The target was a hemerythrin-like domain-containing protein from Micromonosporaceae.

Target sequence: MDSNSSEYARFLAYGTQLLEIHVDLRDMLADLREGVIPERDLATHCLAFCAAVTRHHTGEDTGVFPVLAELHPELRDFLAGLVRDHNQIAHLLGGVGKTARLLQQEDDPERVIRLQEQLNAVAAVLETHFIGEEKRLVAVLNALDPSVGLTGLTG

Starting minibinder sequence: MTKEEKIKKIEELKVIMEEIVKERLDPEVYEALLHISENSIMTVPDEDVEELREYFIEQAKRVVKENA

In silico complex, binder last:
Amino acid sequence: MDSNSSEYARFLAYGTQLLEIHVDLRDMLADLREGVIPERDLATHCLAFCAAVTRHHTGEDTGVFPVLAELHPELRDFLAGLVRDHNQIAHLLGGVGKTARLLQQEDDPERVIRLQEQLNAVAAVLETHFIGEEKRLVAVLNALDPSVGLTGLTG
Amino acid sequence: MTKEEKIKKIEELKVIMEEIVKERLDPEVYEALLHISENSIMTVPDEDVEELREYFIEQAKRVVKENA
């Protein structure tokens, strides 16, 4: 009996790995938007979220995307666009923690709406980026042979 | 779908997003939302373009806090 077949069957396809990381990031942002994080933990959560996004994008920029660009030269312009998205997202993430803290402390209904709109806008940017990336890359990633040894998706 | 057709759909999206969110957001946030949406529409498979465009409109609507 060849046990390699059993171990191979447990391999998680690269596109599925991308989807799982995006689910994790979506969940962390949803917690910030819902205001469910105790105030004393908010700074730590925001730092963890921003670090997780940065780590994921760094793995894509330096590991995943260069390999994809080599194997699929037709994707190079799209991948460069995704790197630009990552830079824009990194810039926007710099304000998320302050906005989330202000939202938890704010009593004025009009100001609550404005602060929620800011967090919702960051969420919309991230979701727009995730969906576009998923629609273009998941099938390509799932078609890759596991022996490629792609790293960086899981962080 | 032709490049010209995708550009037309992007211009339609841009008009809608201007009506919904442009005045509510910092310019940098609005530009990011628009540029990422455009990149995605220009590059995804043709059969996904309309679904994605409607999804992006829905994301823009969700930015507005109002439950209307």
């Amino acid at each position: 009996m060849d046990s390699n077949s059993s171990e191979y069957a447990r391999f998680l396809a690269y596109g599925t790995q991308l989807l799982e990381i995006h689910v994790d990031l979506r969940d962390m942002l949803a917690d910030l938007r819902e205001g469910v994080i105790p105030e004393r933990d908010l700074a730590t959560h925001c730092l963890a979220f921003c670090a997780a996004v940065t780590r994921h994008h760094t793995g894509e920029d330096t590991g995943v995307f260069p390999v994809l660009a080599e194997l699929h030269p037709e994707l190079r312009d799209f991948l460069a666009g995704l790197v630009r998205d990552h830079n824009q997202i990194a810039h926007l993430l710099g304000g998320v923690g302050k906005t989330a803290r202000l939202l938890q402390q704010e009593d004025d209904p009009e100001r609550v709406i404005r602060l929620q709109e800011q967090l919702n806008a960051v969420a919309a940017v991230l979701e727009t980026h995730f969906i576009g990336e998923e629609k273009r890359l998941v099938a390509v990633l799932n078609a890759l042979d596991p022996s490629v040894g792609l790293t960086g998706l899981t962080g | 779908m032709t490049k010209e057709e995708k550009i037309k759909k992007i211009e339609e999206l841009k008009v809608i997003m201007e009506e919904i969110v442009k005045e509510r957001l910092d310019p940098e946030v609005y530009e990011a939302l628009l540029h990422i949406s455009e990149n995605s529409i220009m590059t995804v498979p043709d059969e996904d373009v309309e679904e994605l465009r409607e999804y992006f409109i829905e994301q823009a609507k969700r930015v507005v806090k109002e439950n209307a």

All structures and binding outcomes described here were computational predictions, and none was measured experimentally.

The first variant combined I36M and S37K in binder helix 2 and left predicted binding essentially unchanged. I36 had rested against target D85, T128 and H129, whereas the methionine kept D85 and otherwise met Q88, I89 and V125. K37 lay against target T128, which the serine had only grazed. Elsewhere, binder Q59 gained hydrogen bonds while E51 lost its salt bridge to target K135, so gains and losses may have balanced. The starting design remained the parent sequence.

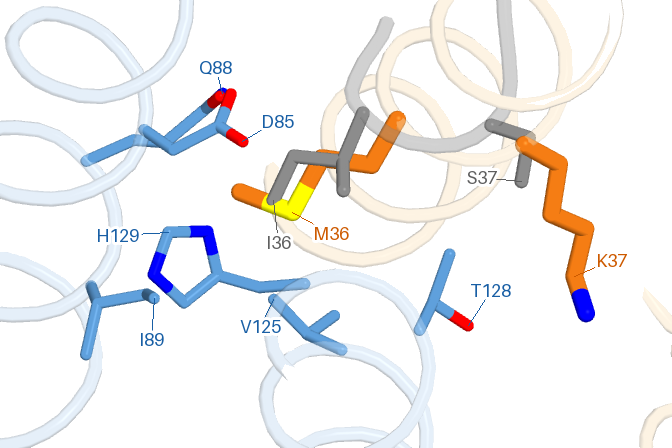
I36M and S37K near target D85, V125 and T128, with old side chains in gray, new ones in orange and target residues in blue. Only one of the repeated predictions is pictured each time, with dashes for its possible hydrogen bonds; a bond that most other predictions lack is treated as absent in the text.

L33H, also in helix 2, was predicted to be harmful. The histidine preserved the leucine's contacts with target A124 and V125 and added a hydrogen bond to T128. That bond probably did not repay the cost of placing a polar ring against a nonpolar patch, and L33 was retained.

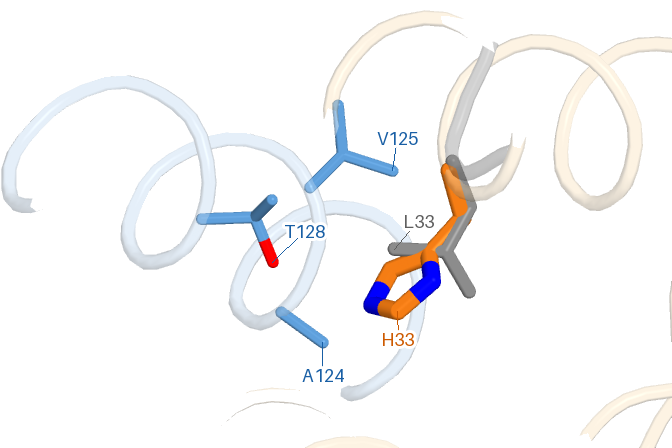
L33H beside target A124, V125 and T128.

The helix 2 mutation E31T was predicted to be harmless, but offered no advantage and was not adopted. Both glutamate and threonine only brushed target Q88, consistent with a peripheral position, although neighboring binder A32 gained a contact with target L92.

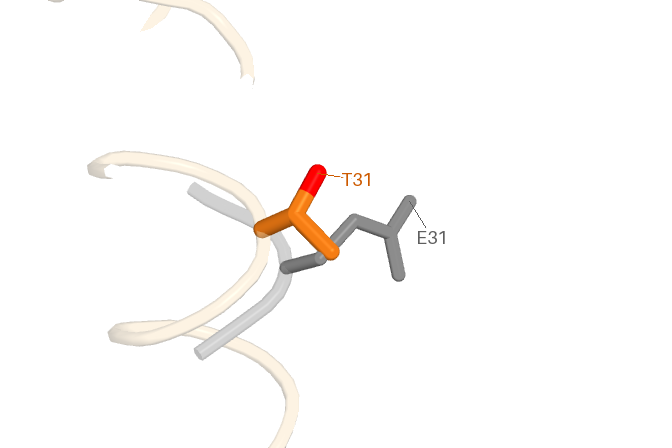
E31T, with no target residue near enough to be drawn.

Pairing E31D with Y55W, in helix 3, made predicted affinity fall. D31 stayed at the margin of target Q88. The tryptophan kept the tyrosine's packing against target E127 and I131 and reached T128, but the hydrogen bond to E127 disappeared, as did the backbone hydrogen bond between binder T43 and target R136. These polar losses may have outweighed the larger ring surface, and neither mutation was kept.

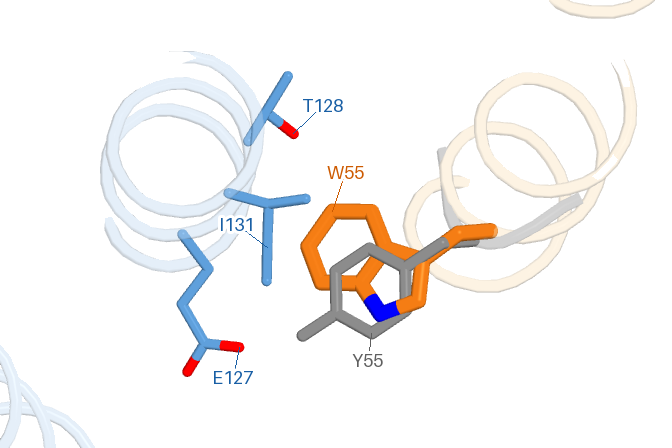
Y55W with target E127, T128 and I131.

A variant carrying L33I in helix 2 and F56L in helix 3 was computed to be unfavorable. I33 still touched target V125 but exchanged A124 for A121, while L56 met target T128 as the phenylalanine had. Binder A32 parted from target Q88, and T43 lost its hydrogen bond to target R136. Since both mutations preserved hydrophobicity, shape probably mattered at one or both positions.

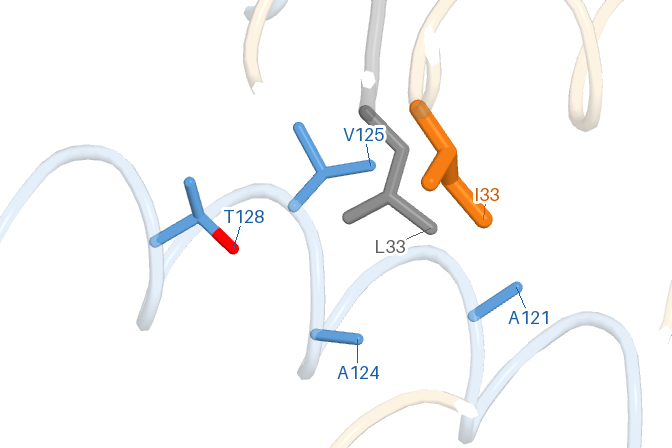
L33I among target A121, A124, V125 and T128.

E31Q together with F56R was expected to reduce affinity. Local contacts changed little, with Q31 skimming target Q88 and R56 lying on target T128. Farther away, binder R24 and L25 lost their contacts with the target, while E66 and N67 gained new ones. Replacing an aromatic ring with a charge was a plausible cost, although F56R was not tested alone. The parent sequence was still the starting design.

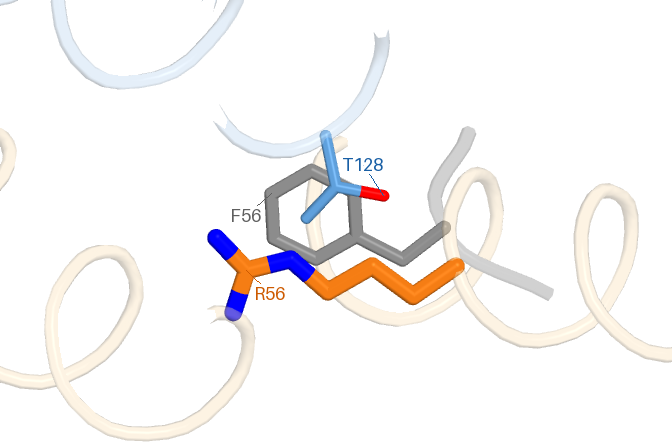
F56R next to target T128.

D26E, in the loop before helix 2, and V29I, within that helix, were jointly predicted to be helpful. E26 formed a backbone hydrogen bond with target Q118, which the aspartate had scarcely reached. I29 kept the valine's contacts with target L92 and A121 and extended to V122, suggesting that its extra carbon filled this hydrophobic patch more completely. The two contributions could not be separated, and both mutations entered the parent sequence.

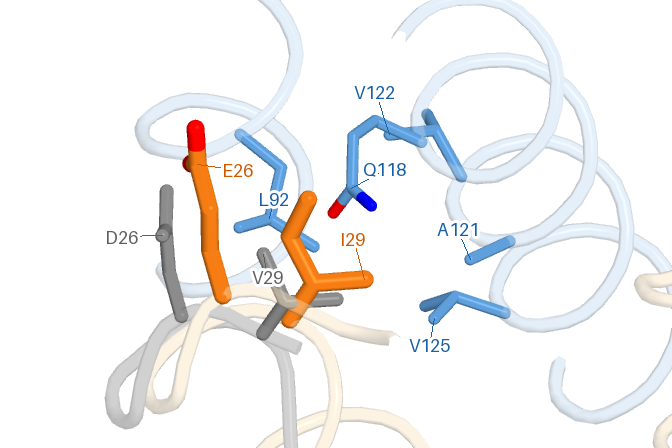
V29I and D26E with target L92, Q118, A121 and V122.

Combining R24S in helix 1 with Q59F in helix 3 greatly reduced predicted binding. R24 had formed a salt bridge with target E117 and a backbone hydrogen bond with Q118, while sitting near the similarly charged R114; the serine made no lasting contact. Q59 had hydrogen-bonded to target R33 and leaned on E127, whereas F59 lay against target T128 and G132. The binder adopted a different pose, and the decline could not be assigned to either mutation alone.

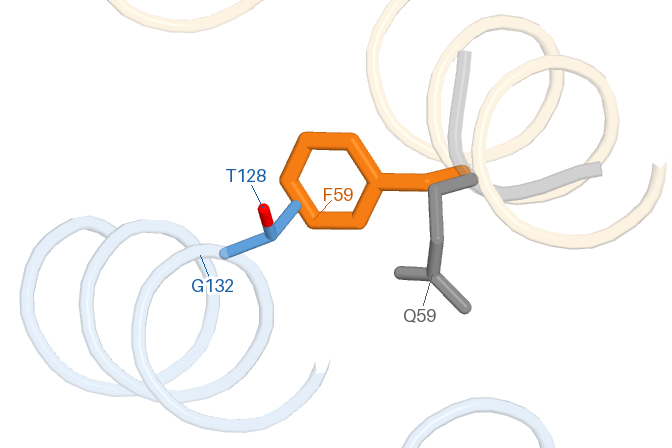
Q59F near target T128 and G132, with the old binder superimposed on the new pose.

S37F in helix 2 lowered predicted affinity. The phenylalanine made fuller contact with target T128 than the serine had, but binder A32 separated from target Q88 and V125, and binder V44 from target K135. The bulky ring may have kept the rest of the helix from seating closely.

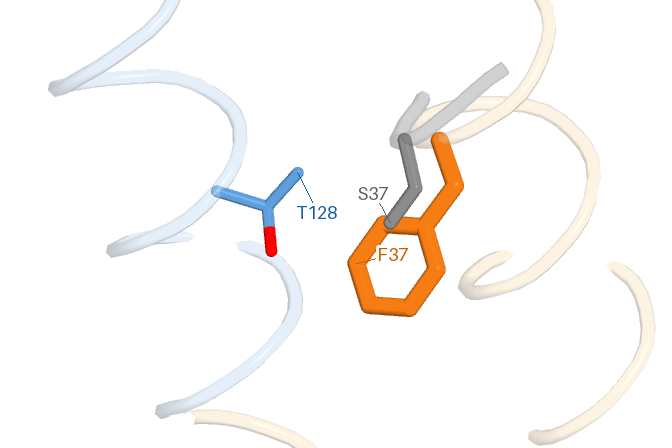
S37F beside target T128.

The pair E26S and I29V was computed to be unfavorable. S26 lost the backbone hydrogen bond to target Q118, and V29 touched only target A121, giving up L92 and V122. Hydrogen bonds from binder R24 and Q59 also disappeared. This supported keeping E26 and I29, again without distinguishing their roles.

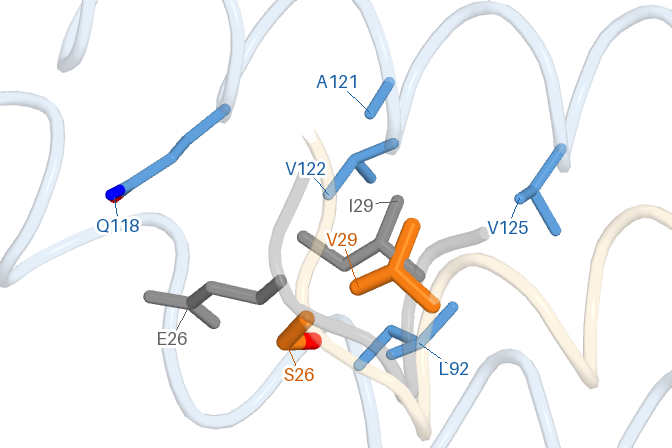
I29V and E26S with target L92, Q118, A121 and V122.

With I36N, predicted binding was reduced. In the parent sequence, the isoleucine spanned target D85, I89, T128 and H129, and the asparagine replaced that packing with a hydrogen bond to the backbone of target V125. Because methionine had been tolerated here alongside S37K, the position appeared to need a sizable nonpolar side chain.

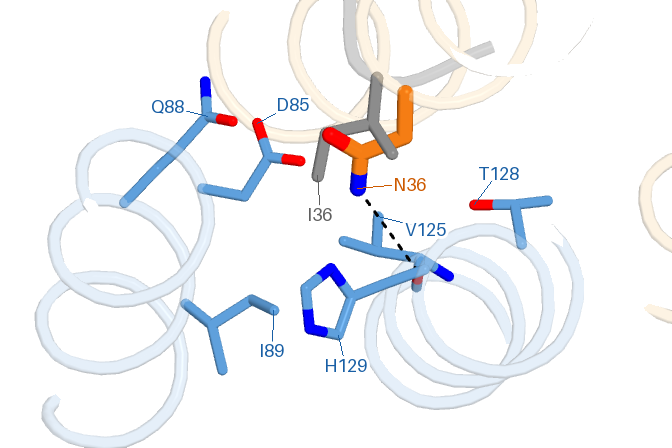
I36N among target D85, I89, V125, T128 and H129.

Q59M was predicted to be harmful. The methionine contacted target A124 and T128 in addition to E127, but could not reproduce the glutamine's hydrogen bond to target R33. Binder R62 also lost its packing against R33, and binder V63 its backbone hydrogen bond to target N120. A polar amide seemed more useful here than added hydrophobic surface, which also fitted the variant containing Q59F.

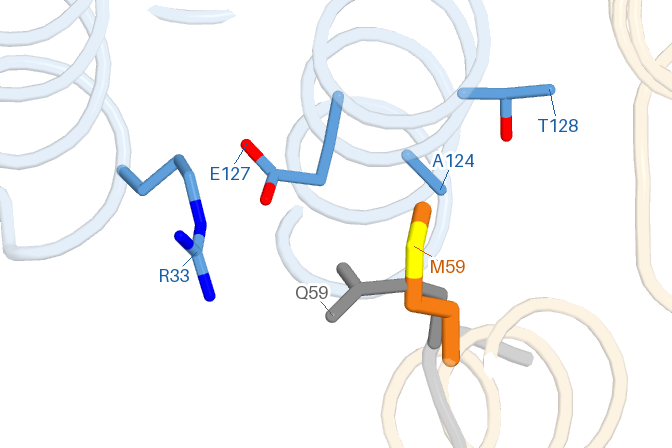
Q59M with target R33, A124, E127 and T128.

With L25M and V44Y, in the loops flanking helix 2, predicted affinity fell sharply. L25 had rested on target A121, but the methionine found no stable partner, and binder R24 and E26 lost their backbone hydrogen bonds to target Q118. Y44 retained the contact with target K135 and both touched G132 and hydrogen-bonded to its backbone, while binder L52 left target I131. Either a loosened first loop or crowding by the tyrosine could have been responsible.

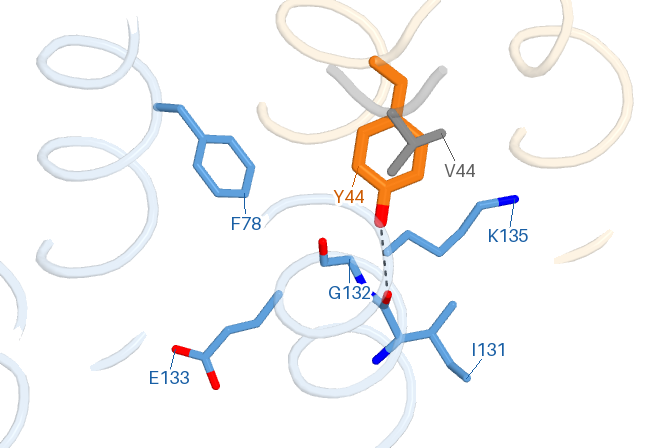
V44Y near target I131, G132 and K135.

L25F alone was computed to be strongly unfavorable. The ring kept the leucine's contact with target A121 and added A124, and helix 3 gained contacts with target A124 and N120. However, binder R24 withdrew from target E117 and Q118. The loop may have fitted leucine's particular shape, although the contacts did not clearly account for so large an effect.

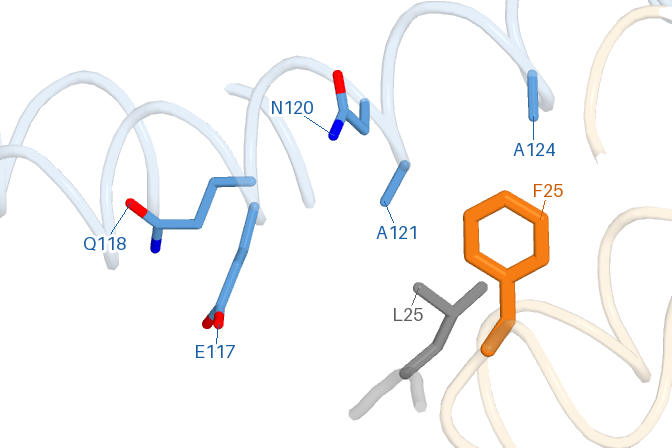
L25F with target E117, Q118, A121 and A124.

H35L in helix 2 was expected to reduce affinity. Neither side chain did more than graze target Q88, yet binder A32 lost its contact with that residue, and binder Q59 and R62 lost interactions with target R33. The contacts at position 35 itself offered no explanation.

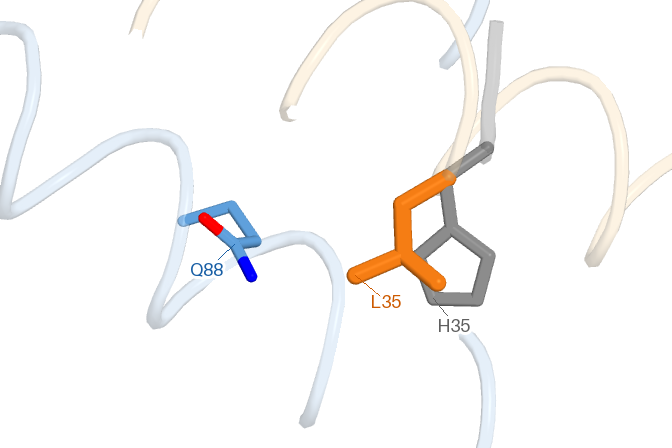
H35L next to target Q88.

Near the end of helix 3, N67I reduced predicted binding. The asparagine had lain against target I113, whereas the isoleucine made no persistent contact, and binder V63 lost both its packing and its backbone hydrogen bond with target N120. Greater hydrophobicity apparently did not help this end of the helix stay engaged.

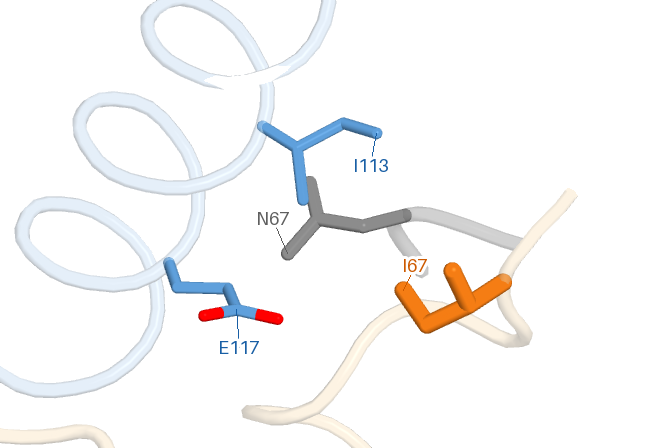
N67I near target I113 and E117, with the old binder superimposed on the new pose.

A32E in helix 2 was predicted to be very harmful. The alanine had nestled against target Q88, L92 and V125. The glutamate lost L92 and, although it formed a salt bridge with target R84, brought its negative charge close to target D85. Binder R24 also lost its interactions with target E117 and Q118. Charge repulsion and added bulk in a partly nonpolar site probably outweighed the new salt bridge.

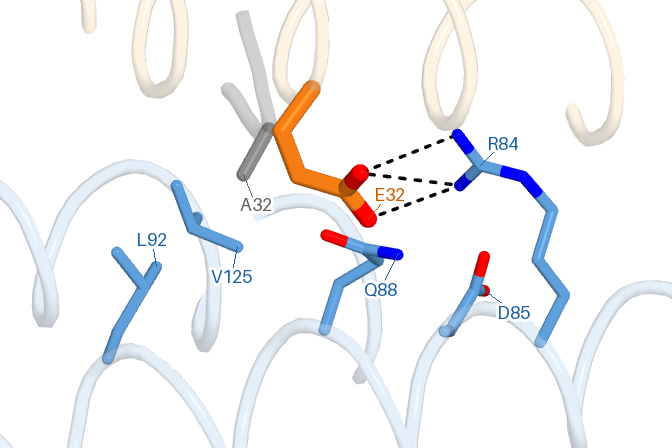
A32E among target R84, D85, Q88, L92 and V125.

S40N in helix 2 was expected to enhance affinity. The serine had barely reached target T128 and G132, while the asparagine hydrogen-bonded to the backbone of T128. Its slightly longer polar side chain probably bridged a gap without disturbing neighboring contacts. N40 joined E26 and I29 in the parent sequence.

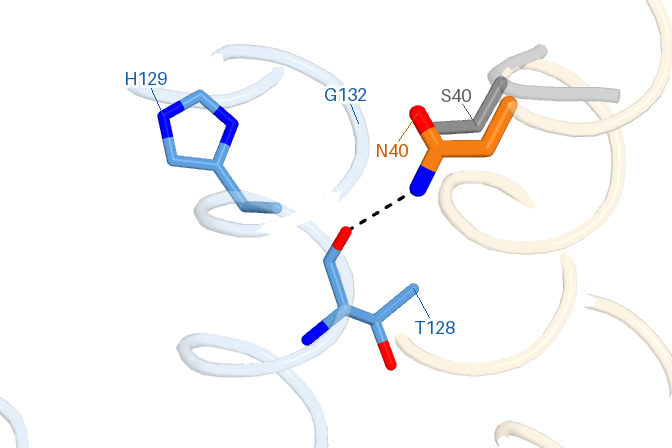
S40N with target T128, H129 and G132.

When R24S was combined with V44A, predicted affinity rose and both mutations were kept. S24 gave up the arginine's interactions with target E117 and Q118, but also removed a positive charge from beside target R114. A44 only brushed target R136, whereas the valine had rested on K135. The pose shifted: binder E28 gained a hydrogen bond to target Q88, I29 traded target V122 for V125, and L33 reached target T128, while binder L25 and E26 lost their contacts. The smaller side chains may have let helix 2 settle more favorably, although neither mutation could be credited alone. The result also suggested that the earlier decline with R24S and Q59F owed more to Q59F.

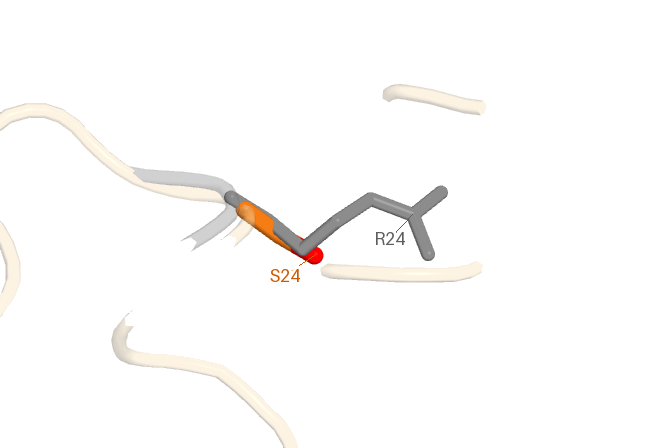
R24S, with the old binder superimposed on the new pose and no target residue near enough to be drawn.

This variant was the best overall. It carried R24S, D26E, V29I, S40N and V44A, its interface was modelled with confidence, and its predicted binding was greatly improved over that of the starting design.

Final minibinder sequence: MTKEEKIKKIEELKVIMEEIVKESLEPEIYEALLHISENNIMTAPDEDVEELREYFIEQAKRVVKENA

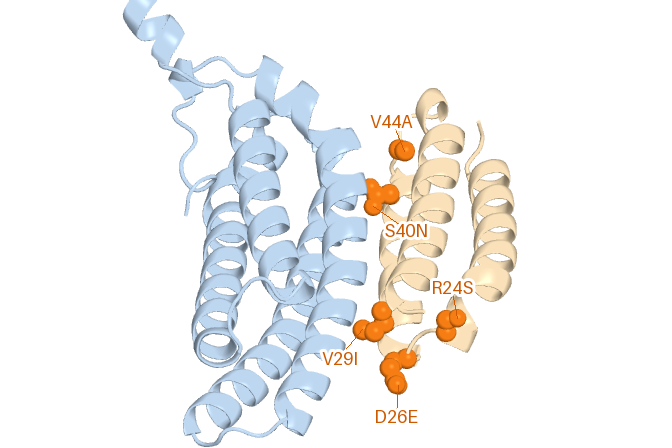
The final complex, with the target in pale blue, the binder in pale orange and side chains that differ from the start as orange spheres.

Overall, the predictions favored a closely fitted nonpolar face on binder helix 2: isoleucine at 29 against target L92, A121 and V125, a small alanine at 32, leucine at 33 over target A124 and V125, and a sizable nonpolar residue at 36 against target T128 and H129. On helix 3, they favored retaining the aromatic Y55 and F56 near target I131, although these were changed only alongside other mutations. Polar amides were preferred at binder positions 40 and 59; in the final model, N40 lay against target G132 and Q59 hydrogen-bonded to target T128 and the backbone of A124. Around this core, binder E28 hydrogen-bonded to target Q88 and H91, and binder E51 and E66 formed salt bridges with target K135 and R33, respectively, but none of the three was varied.

The predictions also favored small residues at 24 and 44 in combination, and keeping L25, H35 and N67. They disfavored glutamate at 32, polar replacements at 33 or 36, hydrophobic replacements at 59, and bulky rings at 25 or 37. A new hydrogen bond or salt bridge did not improve predicted binding when it required a polar group within the nonpolar face.